The target was a DUF6457 domain-containing protein from Actinomycetes.

Target sequence: MSTYPPGLDRWAAEVAPALGLGDAQVPTGLLLDVTRDVAHSVLRPAGPITTYLIGLAVANGMSADDAAAKIRELVEAKELAREETPE

Starting minibinder: SNDKVDKVATATTTALIKADNSGEDKKVATEKVVNATVNANEKVEEEGDDGDEPLYAAVLTLYLYAKLLAQ

Folding the sequences together gives this model.
């Protein structure tokens, strides 16, 4: 169960039909969790870029869970590298 | 509700409509939509809020846009 503002589900429900996607299922909570990790560990603009790339992966047959897990692995690797070579 | 979320969402939606109407290459249109979203978020941050909520509308919109482009 997601703990994000309910207006976001409403927004997604408006955008999907406008883009011709019909009743597209949007894993909102998963995407927002990835966004927090990426924005804080990489760069704030990287969040939207990353979820765009997740959308491409999902459209090509990857599960949203698998795509998010791969992104989280990259974020963790970047955090570990930062700790080993702090500036 | 969060007025900052509405501002970012409006900027993203405006860019999506423009890209859809333009007939531009998908890569170019995507870059414009991403840039509009990032710029709107930076304006919200300048208004004194570093939170993640302004990014959320942009995140959902770009996810859906990617699925559109993959069709």
């Amino acid at each position: 169960m997601s703990t994000y503002p309910p207006g976001l589900d409403r927004w997604a429900a408006e955008v999907a039909p406008a883009l011709g996607l019909g009743d597209a299922q949007v894993p909102t909570g998963l995407l927002l969790d990835v966004t927090r990790d990426v924005a804080h560990s990489v760069l704030r603009p990287a969040g939207p870029i990353t979820t765009y790339l997740i959308g491409l992966a999902v459209a090509n047959g990857m599960s949203a869970d698998d795509a998010a897990a791969k992104i989280r692995e990259l974020v963790e690797a970047k955090e570990l590298a930062r700790e080993e070579t702090p500036e | 509700s969060n007025d900052k979320v509405d501002k970012v969402a409006t900027a993203t939606t405006t860019a999506l409509i423009k890209a859809d109407n333009s007939g531009e290459d998908k890569k170019v249109a995507t870059e414009k939509v991403v840039n509009a979203t990032v710029n709107a978020n930076e304006k919200v941050e300048e208004e004194g809020d570093d939170g993640d909520e302004p990014l959320y509308a942009a995140v959902l919109t770009l996810y859906l846009y990617a699925k559109l482009l993959a069709q």

Every structure and binding outcome described here was computed rather than measured.

## Trial 1: A9I

A9I enlarged Ala9, which lay in the binder's first helix against target Trp11. Incorporating it was predicted to leave affinity about the same, so the starting sequence remained the working design. Ile9 still touched only Trp11, and its extra carbons apparently added little.

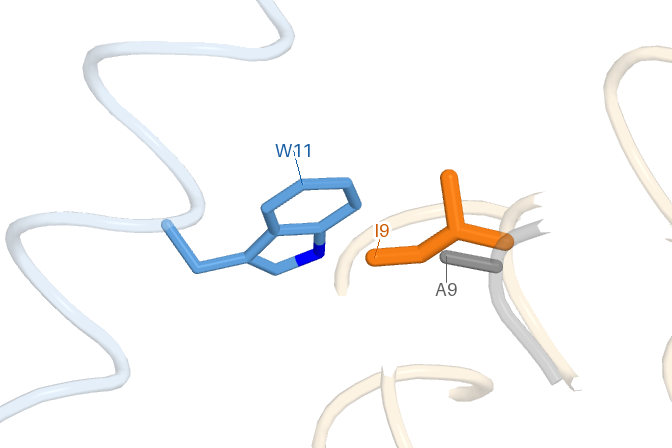
A9I beside target Trp11, with the old binder laid onto the new pose, the old side chain gray, the new one orange and the target blue. Here and below, any dashes link polar atoms that lie close in one sampled model; some don't hold up in repeat predictions, and the text doesn't count them.

## Trial 2: A9Y

A9Y placed an aromatic ring at the same position facing target Trp11. The predicted outcome for binding was a decline, and Ala9 stayed. The variant could not be placed reliably on the target, so contacts offered no explanation, though tyrosine may have been too bulky where isoleucine fitted.

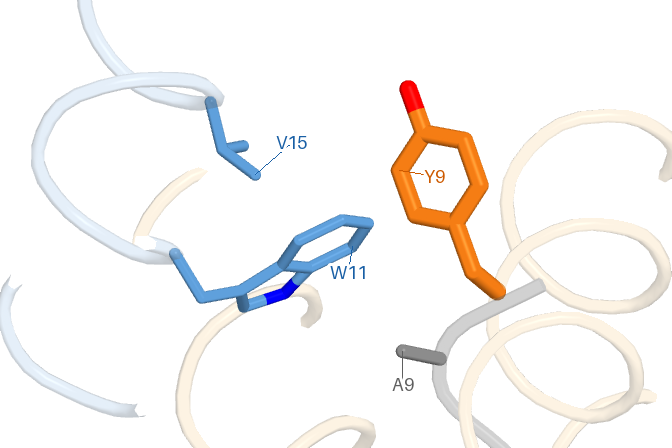
A9Y with target Trp11 and Val15.

## Trial 3: T61I

T61I removed the hydroxyl of Thr61, in the binder's third helix, which had hydrogen-bonded to target Trp11. The computed effect on binding was neutral, and the mutation was set aside. Ile61 rested against Trp11, while binder Ala9 lost touch with it. Nonpolar contact seemed a fair substitute for the hydrogen bond.

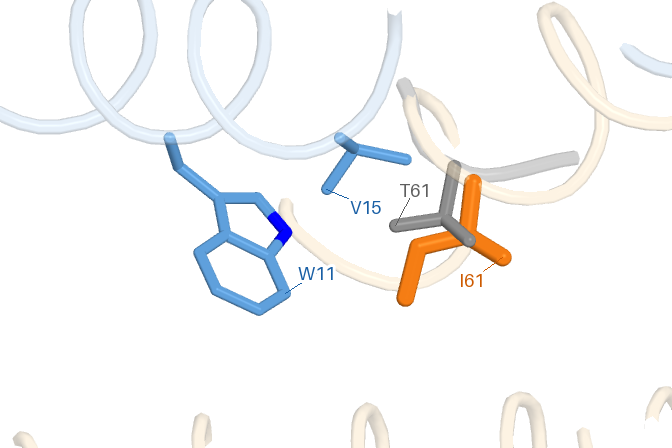
T61I with target Trp11 and Val15.

## Trial 4: Y56V

Y56V shortened Tyr56 in the binder's third helix, which had touched target Leu8 and Leu32 and hydrogen-bonded to Arg36. Introducing valine was predicted to reduce affinity, so tyrosine was retained. No dependable bound structure emerged, but a short side chain without a hydroxyl probably could not span the same partners.

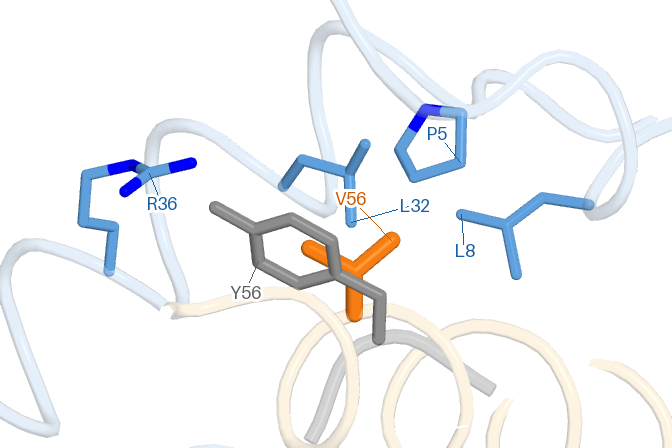
Y56V with target Pro5, Leu8, Leu32 and Arg36.

## Trial 5: V59S

V59S put a small polar residue in the third helix, where binder Val59 had nestled among target Leu31, Thr35, Pro48 and Thr51. The result was an improvement in predicted binding, and this became the working design.

Ser59 kept contact with both threonines, including a backbone hydrogen bond to Thr51, and added a hydrogen bond to Thr35. Burying a hydroxyl is costly unless it finds a partner to replace water. Here it found one, which probably made serine the better fit.

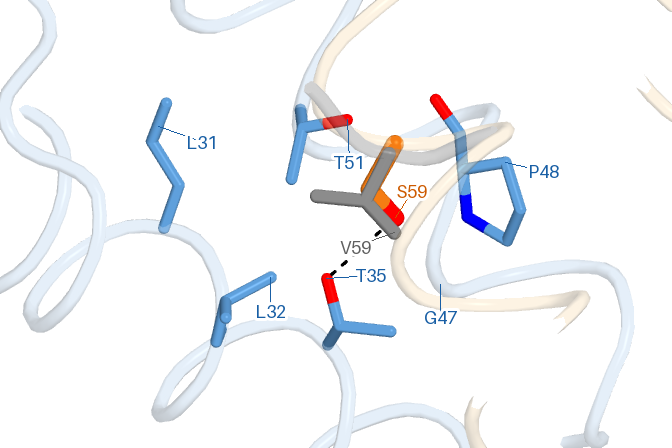
V59S among target Leu31, Thr35, Pro48 and Thr51.

## Trial 6: N41I and L68A

N41I replaced a second-helix asparagine with no consistent target contact, while L68A trimmed a third-helix leucine that touched target Leu19. Their joint effect on modelled binding was favorable, and both were carried forward.

Ile41 reached target Pro45 and Pro48, and Ala68 lay against target Leu19 and Leu21. Covering the proline rings may have helped, as may a closer approach allowed by alanine, but neither mutation was tested alone.

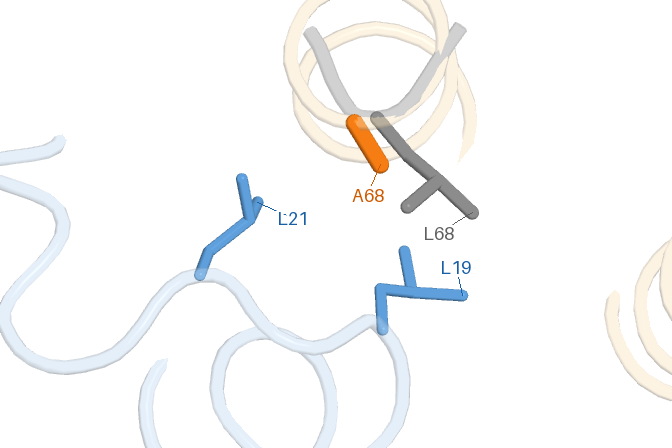
L68A with target Leu19 and Leu21.

## Trial 7: D50K and T61I

D50K reversed the charge of a binder loop residue that made a backbone hydrogen bond to target Arg44, and T61I again replaced the threonine bonded to target Trp11. Incorporating the pair was predicted to boost affinity, and both entered the working design.

Lys50 kept the backbone bond and also lay against Arg44, binder Asp52 formed a salt bridge to that arginine, and Ile61 touched Trp11. Lysine's long carbon chain can provide contact even beside another positive residue. The neutral result for T61I alone pointed toward D50K as the contributor, although that test had used an earlier working design.

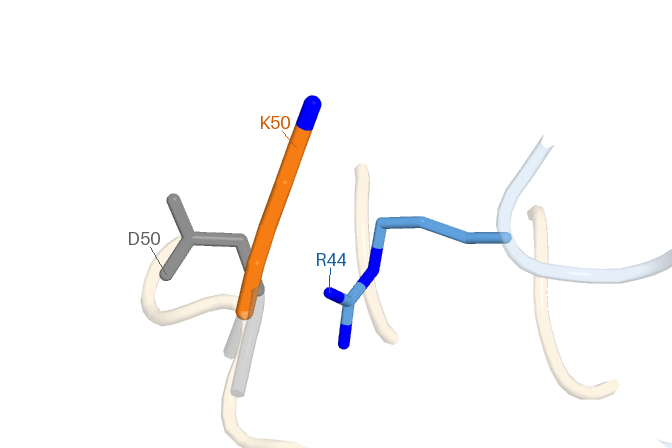
D50K with target Arg44.

## Trial 8: L60S and A66L

L60S and A66L both altered the third helix. Binder Leu60 had touched target Leu8, Thr28, Leu31 and Leu32, while binder Ala66 had faced target Tyr52, Gly55 and Leu56. The outcome was a steep decline in predicted binding, and neither was kept.

The modelled complex was too uncertain to show new contacts. Serine may have left a hydrophobic patch uncovered, or leucine may have crowded Gly55, since helices often approach closely where alanine meets glycine.

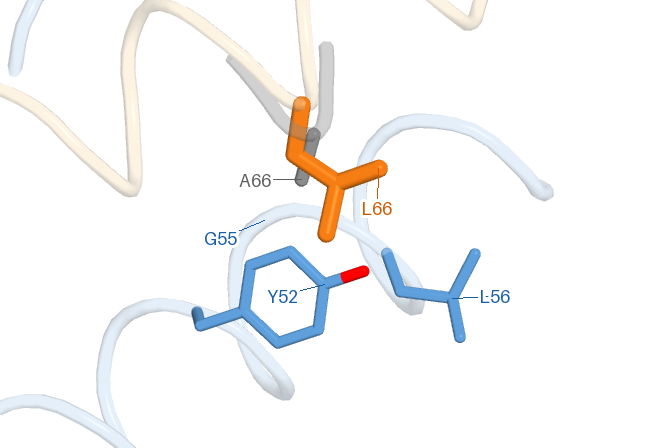
A66L with target Tyr52, Gly55 and Leu56.

## Trial 9: Y56R

Y56R exchanged binder Tyr56, by then touching target Tyr4, Leu8, Leu32 and Thr35, for a flexible, charged residue. The computed effect on binding was unfavorable, and Tyr56 stayed. Arg56 held on to Leu32 alone. Taken with the valine result, this suggested that the site preferred a broad ring, which length alone could not replace.

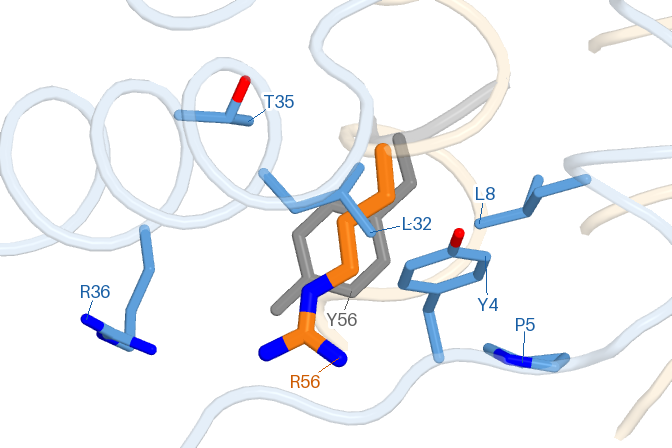
Y56R with target Tyr4, Leu8, Leu32, Thr35 and Arg36.

## Trial 10: D20L

D20L replaced Asp20 in the binder's first helix, which had no regular partner on the target. Adding this mutation was predicted to raise affinity, and it was adopted.

Leu20 only grazed target Leu19, and binder Gln71 gained a hydrogen bond to the backbone of target Gly20. Removing a charge near a nonpolar surface may have helped, but such light contacts did not fully explain the gain.

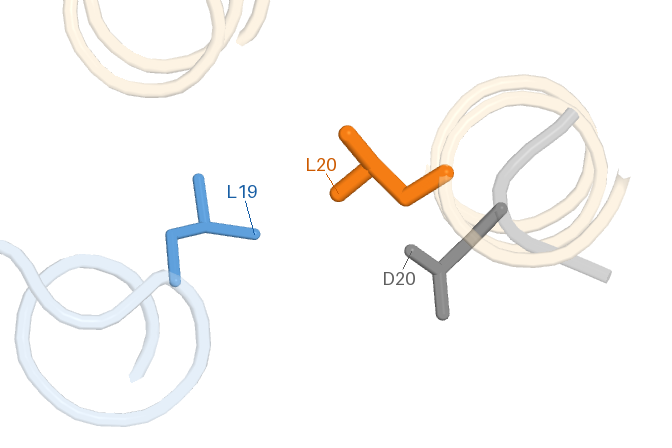
D20L with target Leu19.

## Trial 11: D52L and S59Q

D52L removed the third-helix aspartate that hydrogen-bonded to target His40 and formed a salt bridge with Arg44. S59Q lengthened the serine bonded to target Thr35. The predicted outcome was a large loss of binding, and the working design stood.

Leu52 touched target Arg36 in place of its former polar partners. Gln59 contacted target Leu31, Pro48 and Thr51 but lacked the bond to Thr35. Either change could have been responsible, as each gave up a well-matched polar interaction.

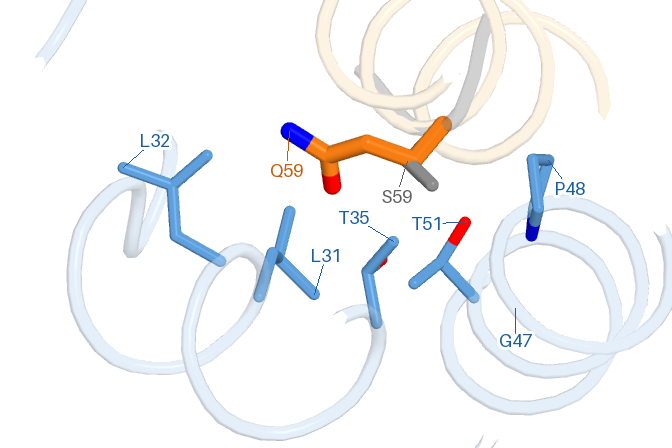
S59Q among target Leu31, Thr35, Pro48 and Thr51.

## Trial 12: L55V

L55V shortened Leu55 in the binder's third helix, which lay against target Arg44 and Pro48. Its effect on predicted binding was neutral, so leucine remained. Val55 kept both partners and added target Thr35, while binder Asp52 lost its salt bridge amid other shifts. The gains and losses may have cancelled.

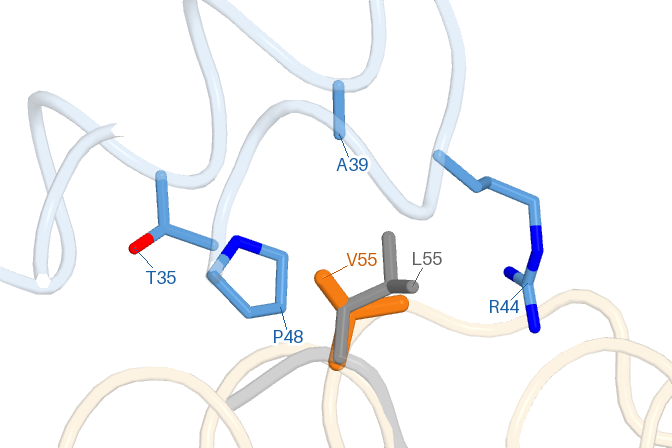
L55V with target Thr35, Ala39, Arg44 and Pro48.

## Trial 13: S59L

S59L put a large hydrophobic residue where binder Ser59 sat against target Thr35 and Thr51. Incorporating it was predicted to reduce affinity sharply, and serine stayed.

No trustworthy placement of the binder was obtained. Still, this single mutation showed how sensitive the position was. Serine had outranked valine, and leucine fell far below serine, as expected of a cramped site that rewarded a hydrogen bond.

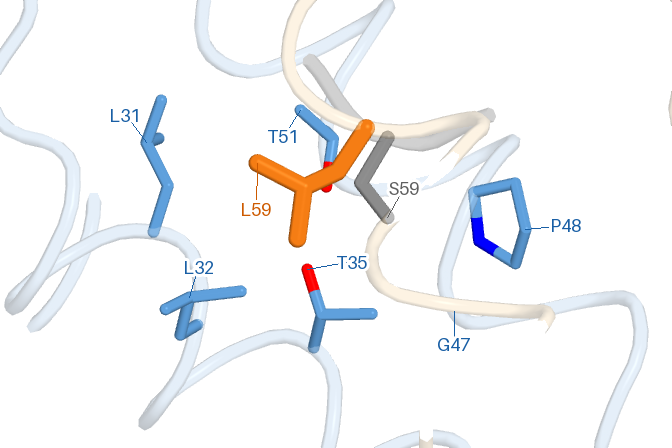
S59L among target Leu31, Thr35, Pro48 and Thr51.

## Trial 14: A58S and L60P

A58S added a hydroxyl to binder Ala58, which touched target Pro48, and L60P replaced binder Leu60, then in contact with target Leu8. The result was a severe decline in modelled binding, and both were dropped.

The new contacts could not be assigned with confidence. Proline lacks the backbone NH needed for helical hydrogen bonding and may have distorted the third helix, though a cost from Ser58 could not be excluded.

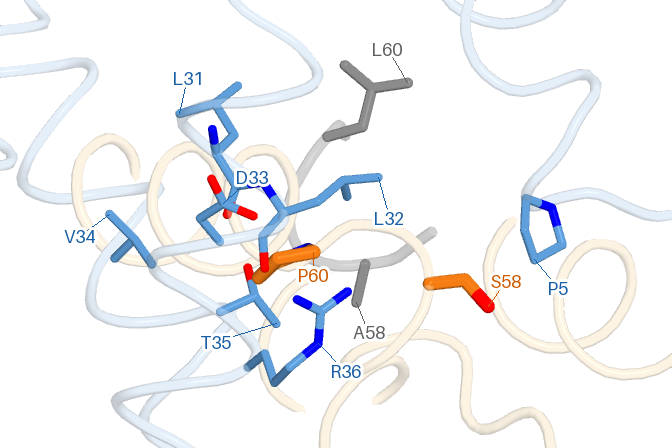
L60P and A58S, with the variant laid onto the earlier design's pose, near target Leu31, Leu32, Thr35 and Arg36.

## Trial 15: Y65F

Y65F removed the hydroxyl from Tyr65, which leaned on target Tyr52 from the binder's third helix. The predicted effect on binding was neutral, leaving the working design unchanged. Phe65 made the same contact, suggesting that the hydroxyl contributed little.

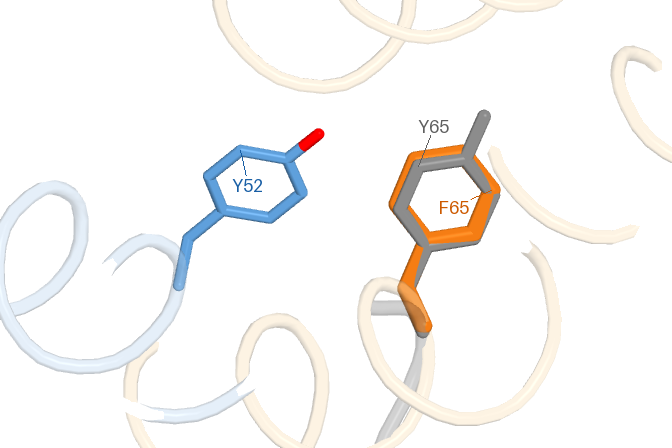
Y65F with target Tyr52.

## Trial 16: V34I

V34I added one carbon to Val34 in the binder's second helix, next to target Ile49. This was predicted to boost affinity and was carried forward. Ile34 kept that contact and also reached target Tyr52, probably filling spare room while preserving valine's branched, nonpolar character.

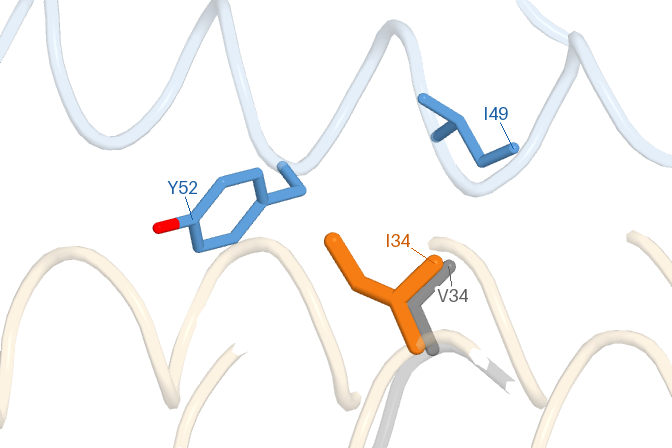
V34I with target Ile49 and Tyr52.

## Trial 17: Y56W and S59H

Y56W enlarged the binder ring lying on target Leu8, Leu32 and Thr35, while S59H replaced the serine hydrogen-bonded to Thr35. The computed outcome for binding was a large decline, and neither was retained.

Trp56 touched target Tyr4, Pro5, Leu8 and Leu32. His59 contacted target Thr35, Gly47, Pro48 and Thr51 but lost the hydrogen bond to Thr35, and binder Leu55 and Ala58 both came away from Pro48. Histidine may have wedged the surfaces apart, consistent with S59L, although tryptophan's share remained unknown.

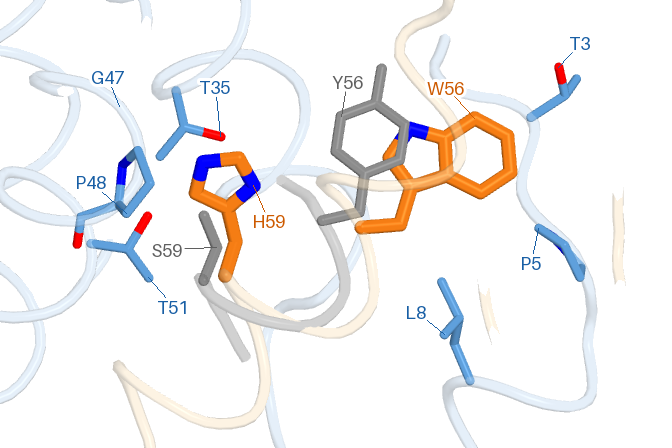
Y56W and S59H with target Pro5, Leu8, Thr35, Gly47, Pro48 and Thr51.

## Trial 18: I61M

I61M substituted an unbranched side chain for binder Ile61, which touched target Trp11. The effect on predicted binding was favorable, and the mutation joined the working design. Met61 contacted both Trp11 and target Val15. Since threonine and isoleucine had performed alike, methionine's reach and flexibility probably mattered more than hydrophobicity alone.

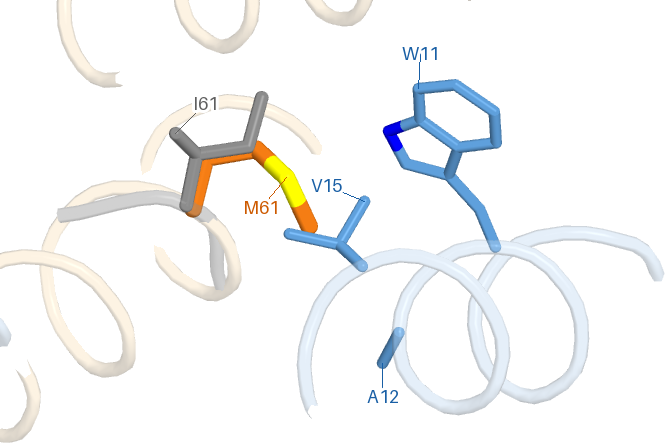
I61M with target Trp11, Ala12 and Val15.

## What the predictions favored

The best design was the one from trial 18, which ranked far above the start in predicted binding and had a confidently modelled interface. Relative to the start, it carried D20L, V34I, N41I, D50K, V59S, T61M and L68A.

Final sequence: SNDKVDKVATATTTALIKALNSGEDKKVATEKVINATVNAIEKVEEEGDKGDEPLYAASLMLYLYAKALAQ

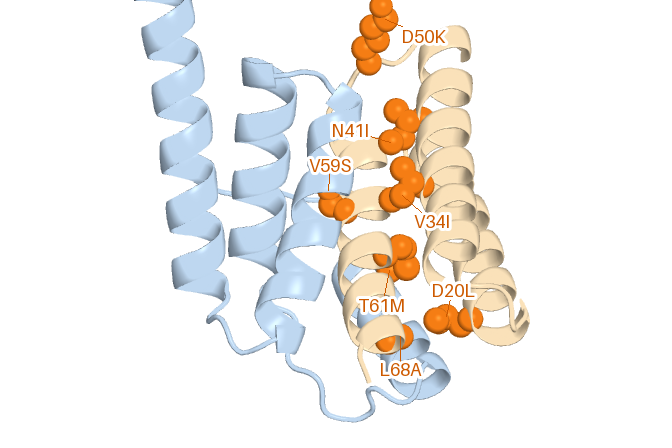
The final complex, with the target pale blue, the binder pale orange and the side chains that differ from the start as orange spheres.

The binder's third helix carried most of the interface. There the predictions favored a small hydrogen-bonding serine at 59 for target Thr35, tyrosine at 56 against target Tyr4 and Leu32, and a long, flexible nonpolar residue at 61 across target Trp11 and Val15. Binder Leu62, Tyr63 and Leu64 supplied further packing but were never varied. The best design also kept Asp52 for target His40 and Arg44, Leu60 for the target's leucine patch, and Ala66 opposite target Gly55, although these three were tested only in paired mutations.

Around that helix, the predictions favored nonpolar binder residues at 34, beside target Ile49, and at 20, near target Leu19, along with a loop that held target Arg44 through backbone hydrogen bonds from Lys50 and Gly51. Binder Ile41 and Ala68 were supported only as a pair, and Ile41 had no steady contact in the final model. Binder positions 55 and 65 tolerated conservative swaps.

The predictions argued against bulk at binder position 59, loss of the ring at 56 and tyrosine at 9. With less certainty about the individual causes, they also disfavored serine or proline at 60 and leucine at 52 or 66.